# Reading a minibinder's interface with a DUF4433 protein, mutation by mutation

The starting design was a helical minibinder of 66 residues, directed at a bacterial DUF4433 domain-containing protein.

Target sequence: MGALFHISDDPAIARFEPRMADGGVPLVWAIDAAHVAHYLLPRDCPRVCFRAGPAATPEDRARLIGPTAARAVVAIEAAWLARAASATLYCYTMPPEGFALRDEVAGYYVSALPAVPLAVRRIDDALAELLGHGVELRVTPSLWPLCDAVAASSLDFSCIRMRNAQPRGEGLGA

Starting binder: MTLLERLLKKFGSAEDVMEEIKKEGPQLLTSKEAKELLREVEESENPEAKRVFEENKDTIIDPPFP

This is the structural model for those sequences.
């Protein structure tokens, strides 16, 4: 198990407590290094993340990823670009104890134990750091057409905070 | 048995499955399982299940964290 992270806009988290909404097992969530760039954005920023996984067809890679050196694509809406560019985030390095892989595609790990972070690092230029992970940033007017195309494809994907995306059918992707 | 059939058997109805997805989110379905469920719904001949899951497709794609 490689390094695990939790990205937050809160600079002062001393301990991550297991949490649940409605009767599930309380858990602490962390993300691995390969997928941490999916979270180098403001908490509420909608994003569609995708990459060529083991099942990816050459046709889907060419159609949706294209001729890029990037290992993954992170797409955001144009309305969020200024906020993403100005965001201050905090990267918490999580202790390895108790964490187990939950979702290989999304890079999620979970623990039933409280977690005291090993370190915290302030990130003043989240987009620069996102790009430094070898990820391509795309800025598009509306995410839902891309989200639908990626979800129907052979690519690995994560759609995050899509409830905050421009609503479906607003003249751009209907 | 498909994932769709297992969920319907476990929870009783498409509405109850969607209630559990909203409640448990990524704890109930991994990214692979969400993708599989959407594909199975598209191919399903069960009109009640098809209607409910299609109306809630966005929640299946991006389930709320608990």
């Amino acid at each position: 198990m490689g390094a695990l992270f939790h990205i937050s806009d809160d600079p002062a988290i001393a301990r991550f407590e297991p949490r649940m909404a409605d009767g599930g097992v309380p858990l602490v969530w962390a993300i691995d290094a390969a997928h941490v760039a999916h979270y180098l954005l403001p908490r509420d920023c909608p994003r569609v993340c995708f990459r060529a996984g083991p099942a990816a067809t050459p046709e889907d890679r060419a159609r949706l990823i294209g001729p890029t050196a990037a290992r993954a694509v992170v797409a955001i809406e144009a309305a969020w670009l200024a906020r993403a560019a100005s965001a201050t985030l905090y990267c918490y390095t999580m202790p390895p104890e108790g964490f187990a892989l939950r979702d290989e595609v999304a890079g999620y790990y979970v623990s039933a134990l409280p977690a005291v972070p090993l370190a915290v690092r302030r990130i003043d230029d989240a987009l620069a750091e996102l790009l430094g992970h070898g990820v391509e940033l795309r800025v598009t007017p509306s995410l839902w057409p891309l989200c639908d195309a990626v979800a129907a494809s052979s690519l690995d994907f994560s759609c995050i905070r899509m409830r905050n995306a421009q609503p479906r059918g607003e003249g751009l992707g209907a | 048995m498909t994932l769709l059939e297992r969920l319907l058997k476990k929870f009783g109805s498409a509405e109850d499955v969607m209630e559990e997805i909203k409640k448990e989110g990524p704890q109930l379905l991994t990214s692979k399982e969400a993708k599989e469920l959407l594909r199975e719904v598209e191919e399903s001949e069960n009109p009640e299940a098809k209607r409910v899951f299609e109306e809630n497709k966005d929640t299946i794609i991006d389930p709320p964290f608990p």

The binder's Pro26 and Gln27 lay against target Trp29 and Arg102, while Ser31 and Lys35 in helix 3 reached target Asp103 and Phe157, respectively. Helix 4 and the tail, including Asp58, Ile61 and Asp62, covered target Trp144 and the stretch from Cys159 to Met162.

All structures, and all verdicts on whether binding rose, fell or held, came from computation rather than measurement. Each round mutated the best design so far, called the parent. Residues are the binder's unless assigned to the target.

## Round 1: Pro64 to Asp

Pro64, in the tail, only grazed target Arg163. The mutation probably improved binding, according to the prediction, and was kept. Asp64 formed salt bridges with target Arg161 and Arg163, so the likely benefit was a negative charge beside a basic patch.

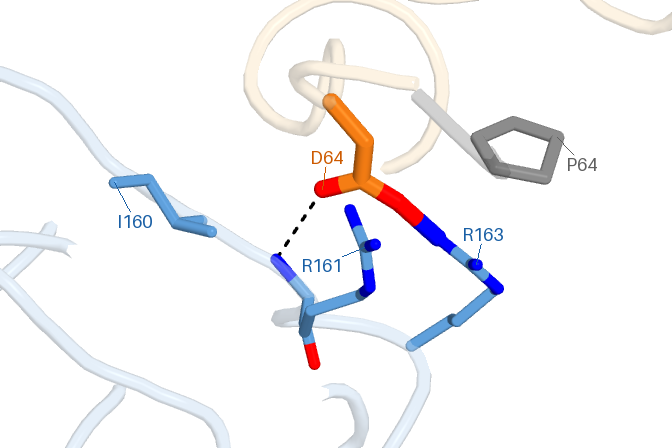
Pro64 to Asp near target Ile160, Arg161 and Arg163, with the old side chain gray, the new one orange and target residues blue. The close-ups each come from a single predicted structure, whose polar contacts are dashed; the text counts only contacts that most of the models share.

## Round 2: Glu24 to Leu

Glu24, in helix 2, rested against target Ala21. Introducing Leu raised the predicted affinity, and it stayed. Leu24 merely skimmed the target loop from Met20 to Gly24, but Gln27 regained a hydrogen bond to the backbone of target Val25. Removing an acid near target Asp22 may have helped.

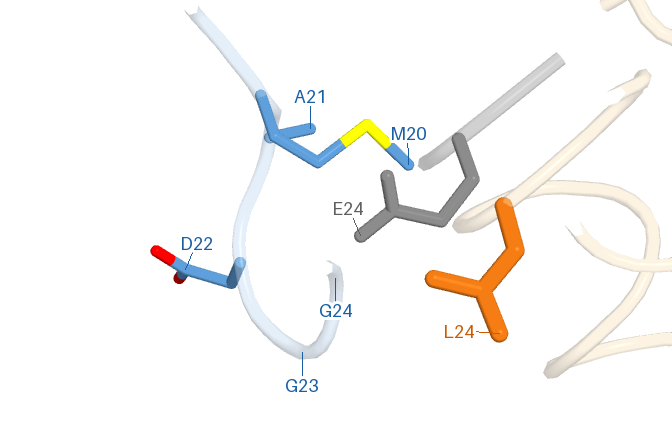
Glu24 to Leu beside target Met20 through Gly24.

## Round 3: Pro26 to Arg, Leu28 to Phe, Glu45 to Asp

Among these loop residues, Pro26 leaned on target Trp29 and made a backbone hydrogen bond to target Arg102. Leu28 brushed that arginine, and Glu45 had no lasting contact. Computed binding rose, and all three mutations were carried forward.

Arg26 kept proline's contacts, reached target Tyr108 and hydrogen-bonded to the backbone of target Cys159. Phe28 and Asp45 added no contacts, although Lys35 gained a salt bridge to target Asp156. Arginine's reach is a plausible explanation, but it was not tested alone.

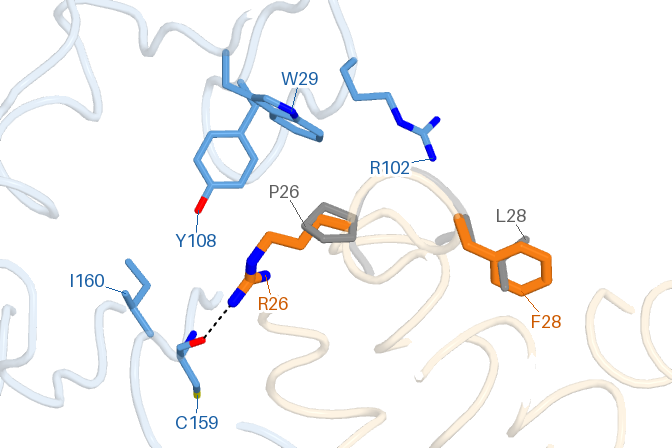
Pro26 to Arg and Leu28 to Phe, with target Trp29, Arg102, Tyr108 and Cys159.

## Round 4: Glu15 to Lys, Pro66 to Asn

Neither Glu15 in helix 2 nor the terminal Pro66 held on to the target in the parent. Predicted affinity afterward was greatly reduced, and the parent stood. Lys15 made no lasting contact and Asn66 grazed target Arg43 and Arg161. Ser31 lost a hydrogen bond to target Asp103, but the mutated residues' own contacts did not explain the drop.

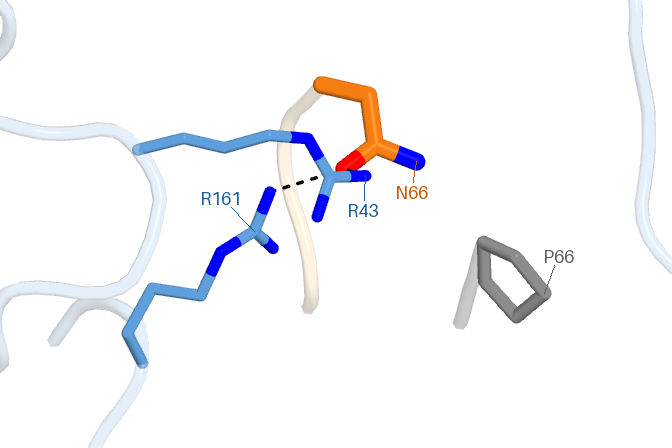
Pro66 to Asn near target Arg43 and Arg161, with the old binder laid onto the new pose.

## Round 5: Thr59 to Ser

Thr59, in helix 4, did not engage the target. The Ser variant looked like neither a better nor a worse binder in the model, and was not adopted. Ser59 stayed clear too, suggesting that the lost methyl group mattered little.

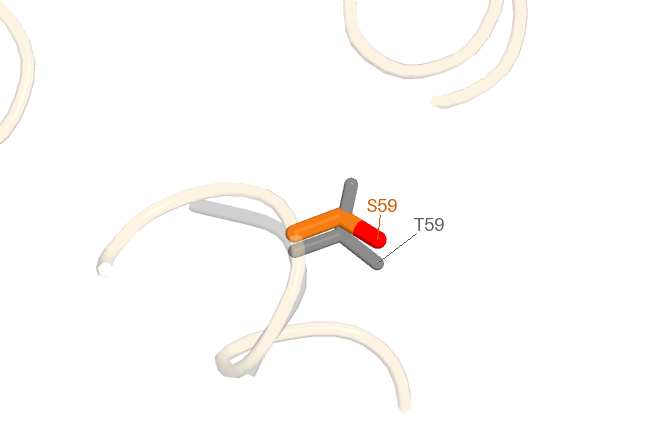
Thr59 to Ser, with no target residue close enough to draw.

## Round 6: Arg26 to Gln, Thr59 to Ser, Asp64 to Gly

Arg26 spanned target Trp29, Tyr108 and Cys159, Thr59 was free, and Asp64 paired with the target arginines. Following these mutations, the binder was expected to bind far less tightly, so they were dropped.

The pose shifted. Gln26 retained only target Tyr108 as a partner, and Gly64 had no charge for salt bridges. Since Ser59 alone had been neutral, the other mutations were the likely cause.

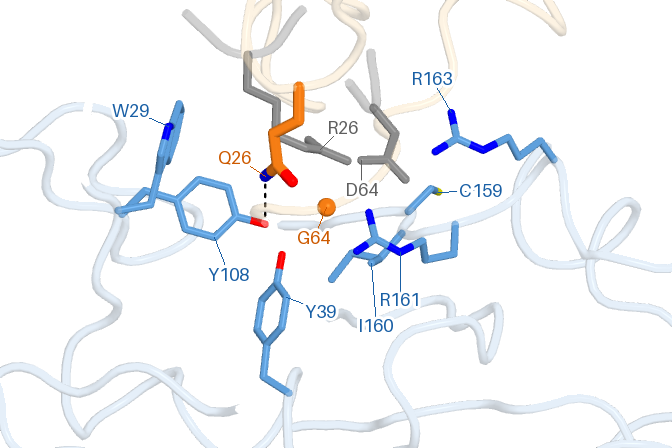
Arg26 to Gln and Asp64 to Gly, with target Trp29, Tyr108, Cys159, Arg161 and Arg163.

## Round 7: Arg26 to Lys, Ser31 to Pro, Asp62 to Leu

Arg26 lay across the target's aromatic pair, Ser31 hydrogen-bonded to target Asp103, and Asp62 to the backbone of target Arg161 and Met162. This combination probably impaired binding severely, by the calculation, and was discarded.

The binder could not be placed reliably. Proline lacks serine's hydroxyl and backbone NH, and leucine's side chain cannot accept hydrogen bonds, so either could have removed an anchor.

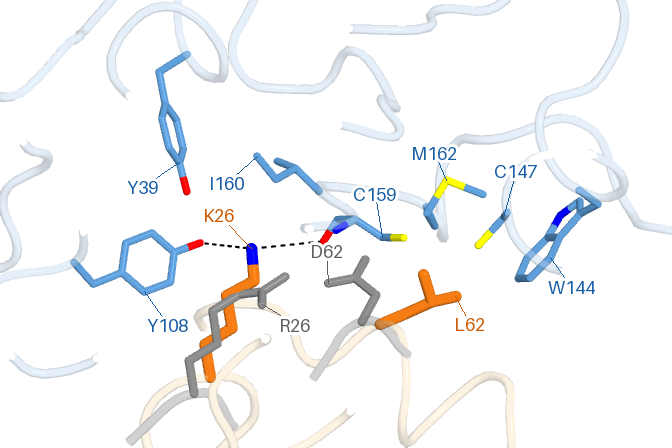
Asp62 to Leu and Arg26 to Lys, with target Tyr108, Trp144, Cys159 and Met162.

## Round 8: Glu15 to Lys

Glu15 lay outside the interface. Introducing Lys alone lowered the predicted affinity, and Glu remained. Lys15 also stayed off the target, so contacts gave no explanation. The reversal may have disturbed the binder's own electrostatics, and probably contributed to round 4's result.

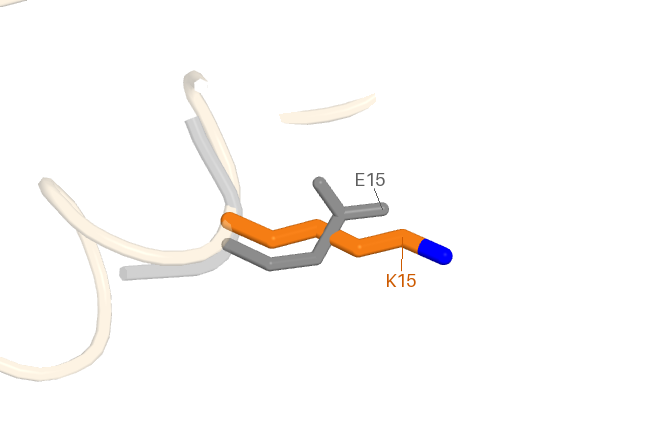
Glu15 to Lys, with no target residue near enough to show.

## Round 9: Arg26 to Lys, Phe28 to Leu, Asp64 to Arg

Arg26 reached to target Cys159, Phe28 brushed target Arg102, and Asp64 held its salt bridges. Modelled binding dropped with these mutations, leaving the parent in place.

Lys26 and Leu28 reproduced the old contacts, whereas Arg64 let go of the target. A positive charge facing target Arg161 and Arg163 was the leading suspect, though it was not isolated.

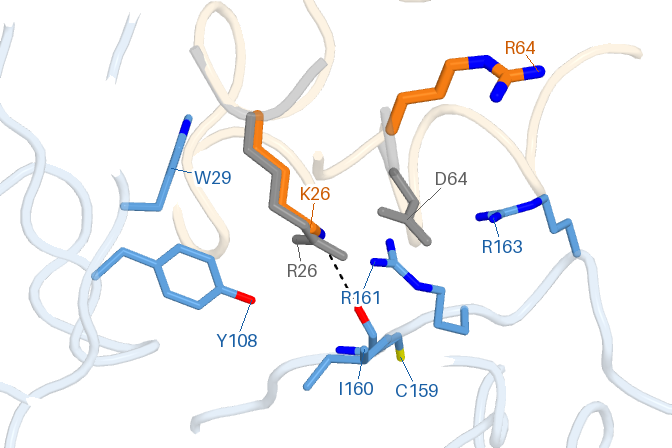
Arg26 to Lys and Asp64 to Arg, with target Trp29, Tyr108, Arg161 and Arg163.

## Round 10: Lys23 to Ile

Lys23, in helix 2, lightly touched target Met20, Asp22 and Gly23. Computed affinity after the swap was sharply reduced, and Lys was retained. Ile23 grazed the same loop, while Arg26 lost target Trp29 and Cys159. Lysine's charge near target Asp22 may have helped position this segment.

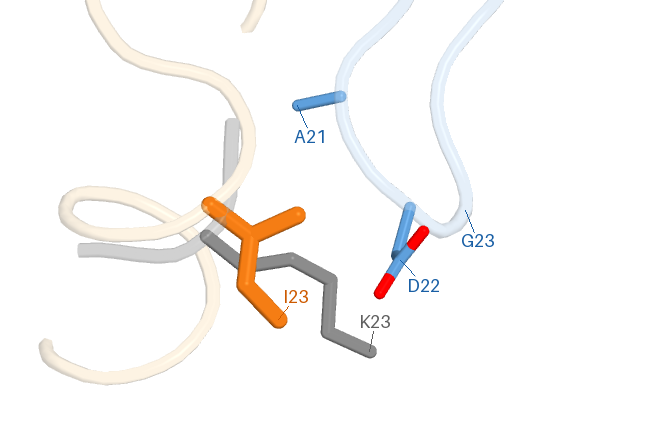
Lys23 to Ile beside target Ala21, Asp22 and Gly23.

## Round 11: Leu24 to Ile, Lys35 to Pro, Asp64 to Ile

Leu24 now rested on target Met20. Lys35 bound the backbone of target Ser154 and Leu155 and paired with target Asp156, while Asp64 faced the arginines. The variant looked like a much worse binder in the prediction and was set aside.

No dependable pose emerged. Charged partners were removed at both 35 and 64, and proline could have distorted helix 3, but the effects could not be separated.

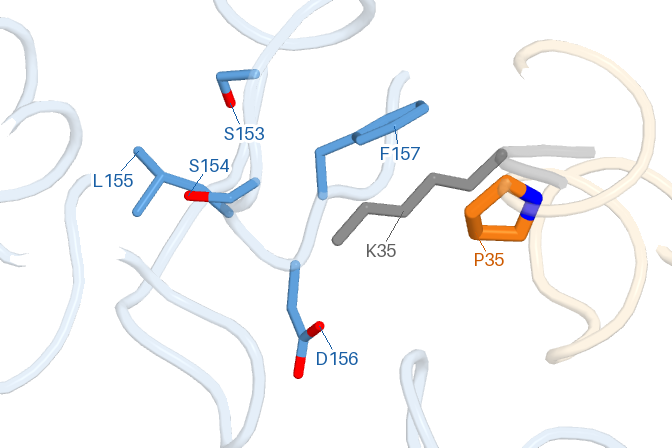
Lys35 to Pro, laid onto the parent's pose, with target Ser153 through Phe157.

## Round 12: Thr30 to Glu

Thr30, just before helix 3, made only glancing contact with target Arg102 and Asp103. With Glu there, the binder was expected to bind far less tightly, and the parent was kept. Its placement became uncertain, perhaps because a longer, charged side chain was pushed toward target Asp103.

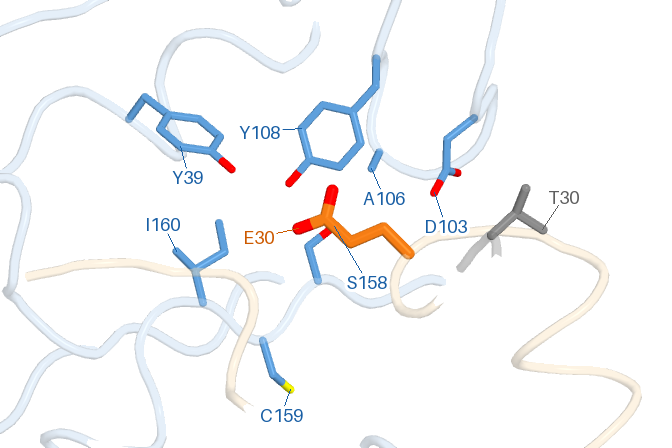
Thr30 to Glu, laid onto the parent's pose, with target Asp103, Tyr108 and Cys159.

## Round 13: Ile61 to Met

Ile61, in helix 4, nestled against target Ala151 and Cys159. Met probably impaired binding substantially, as modelled, and was not taken up. It touched target Cys147 and Ala151 but left Cys159, and Lys35 lost its salt bridge. Branched isoleucine may fit this nonpolar patch better than flexible methionine.

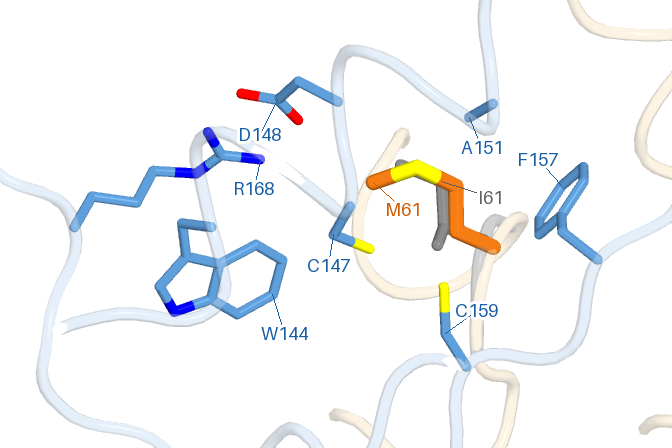
Ile61 to Met among target Cys147, Ala151 and Cys159.

## Round 14: Thr30 to Asp

Thr30 sat at the edge of target Arg102 and Asp103. Introducing Asp greatly lowered the predicted affinity, so Thr stayed. Again the pose was unresolved. That both acids behaved alike suggested a problem with charge, or with losing threonine, more than with length.

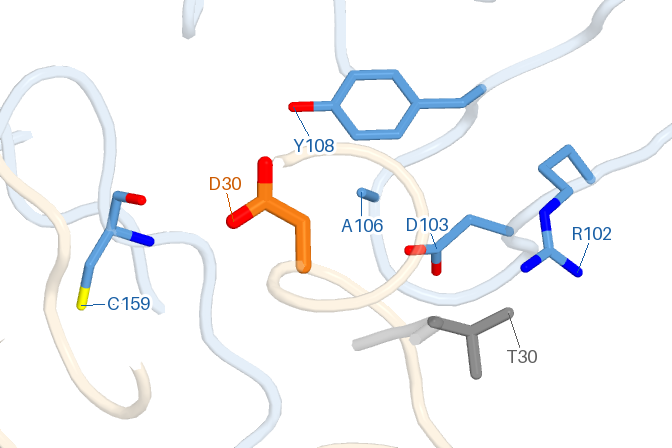
Thr30 to Asp, laid onto the parent's pose, with target Arg102, Asp103 and Tyr108.

## Round 15: Leu24 to Asn, Leu29 to Trp, Ser31 to Thr

Leu24 touched target Met20, the loop residue Leu29 skimmed target Arg102, and Ser31 engaged target Asp103 and Val105. Given these mutations, computed binding fell steeply, and none was kept.

Asn24 no longer touched target Met20, and Trp29 added no contact. Thr31 reached target Phe157 but kept only the backbone hydrogen bond to target Asp103, while Arg26 slipped off target Tyr108. Any of these changes might have contributed.

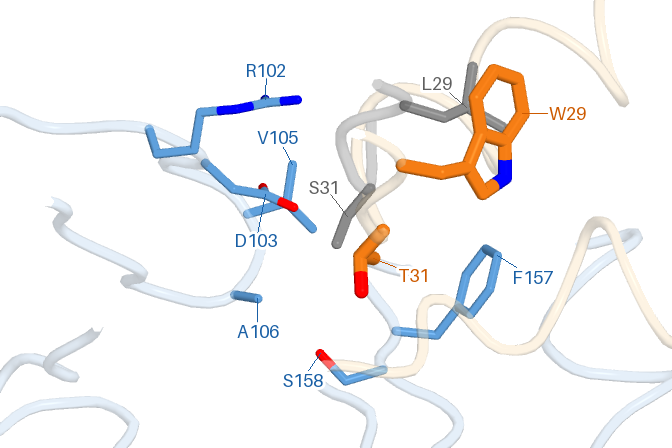
Ser31 to Thr and Leu29 to Trp, with target Arg102, Asp103, Val105 and Phe157.

## Round 16: Lys10 to Glu, Pro66 to Asn

Lys10, in helix 1, and Pro66 both lacked lasting target contacts. Predicted affinity after this pair was improved, and both were kept.

Neither new residue engaged the target, but Phe65 settled against target Trp144 and Met162, and Asp64 gained a backbone hydrogen bond to target Arg163. Asn66 may have freed the tail, or Glu10 may have improved the charge balance. Neither was tested alone.

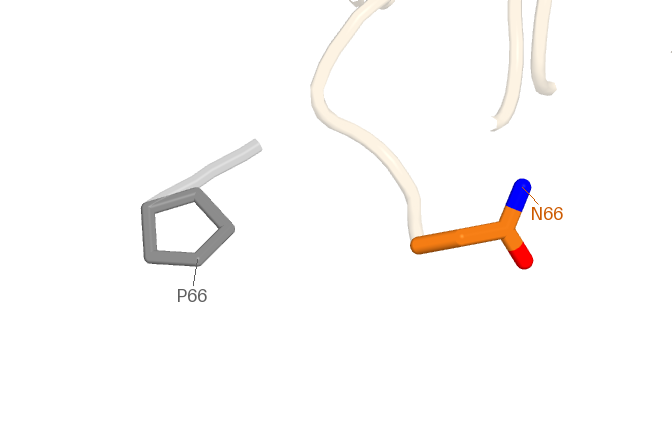
Pro66 to Asn, with the old binder laid onto the new pose and no target residue close enough to draw.

## The resulting design

Round 16 gave the best design, with a confidently modelled interface and far better predicted binding than the start. It carried Lys10 to Glu, Glu24 to Leu, Pro26 to Arg, Leu28 to Phe, Glu45 to Asp, Pro64 to Asp and Pro66 to Asn.

Final binder: MTLLERLLKEFGSAEDVMEEIKKLGRQFLTSKEAKELLREVEESDNPEAKRVFEENKDTIIDPDFN

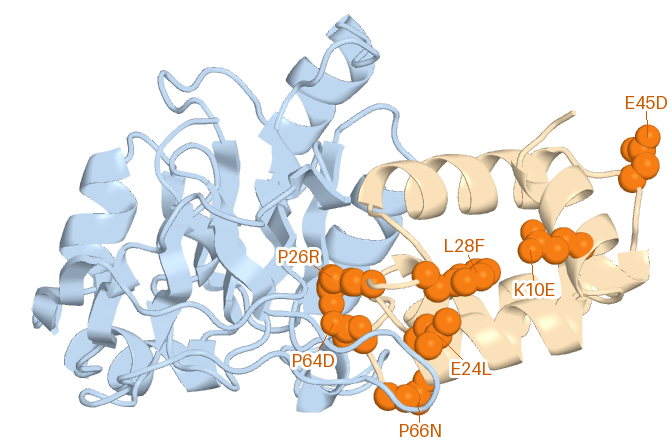
The final complex, with the target pale blue, the binder pale orange and side chains that differ from the start as orange spheres.

## What this target wants from a binder

The predictions favored a long, basic side chain at 26, lying across target Trp29 and Tyr108 and reaching the backbone of Cys159. Nearby, they favored Lys23 beside target Asp22 and Leu over Glu at 24. Gln27, Ser31, Lys35 and Asp62 supplied hydrogen bonds, while Lys35, Lys57 and Asp58 paired with target Asp156, Asp148 and Arg168, respectively, though none of these was varied alone.

Ile61 suited the patch around target Ala151 and Cys159, and aromatic Phe65 covered target Trp144 and Met162. Asp was preferred at 64, near target Arg161 and Arg163, although its final contact was a backbone hydrogen bond rather than the earlier salt bridges.

The predictions argued against acids at 30, Ile at 23, Met at 61 and Lys at 15. Prolines in helix 3 and the loss of Asp62 or Asp64 also looked risky, but only on the evidence of combined mutations.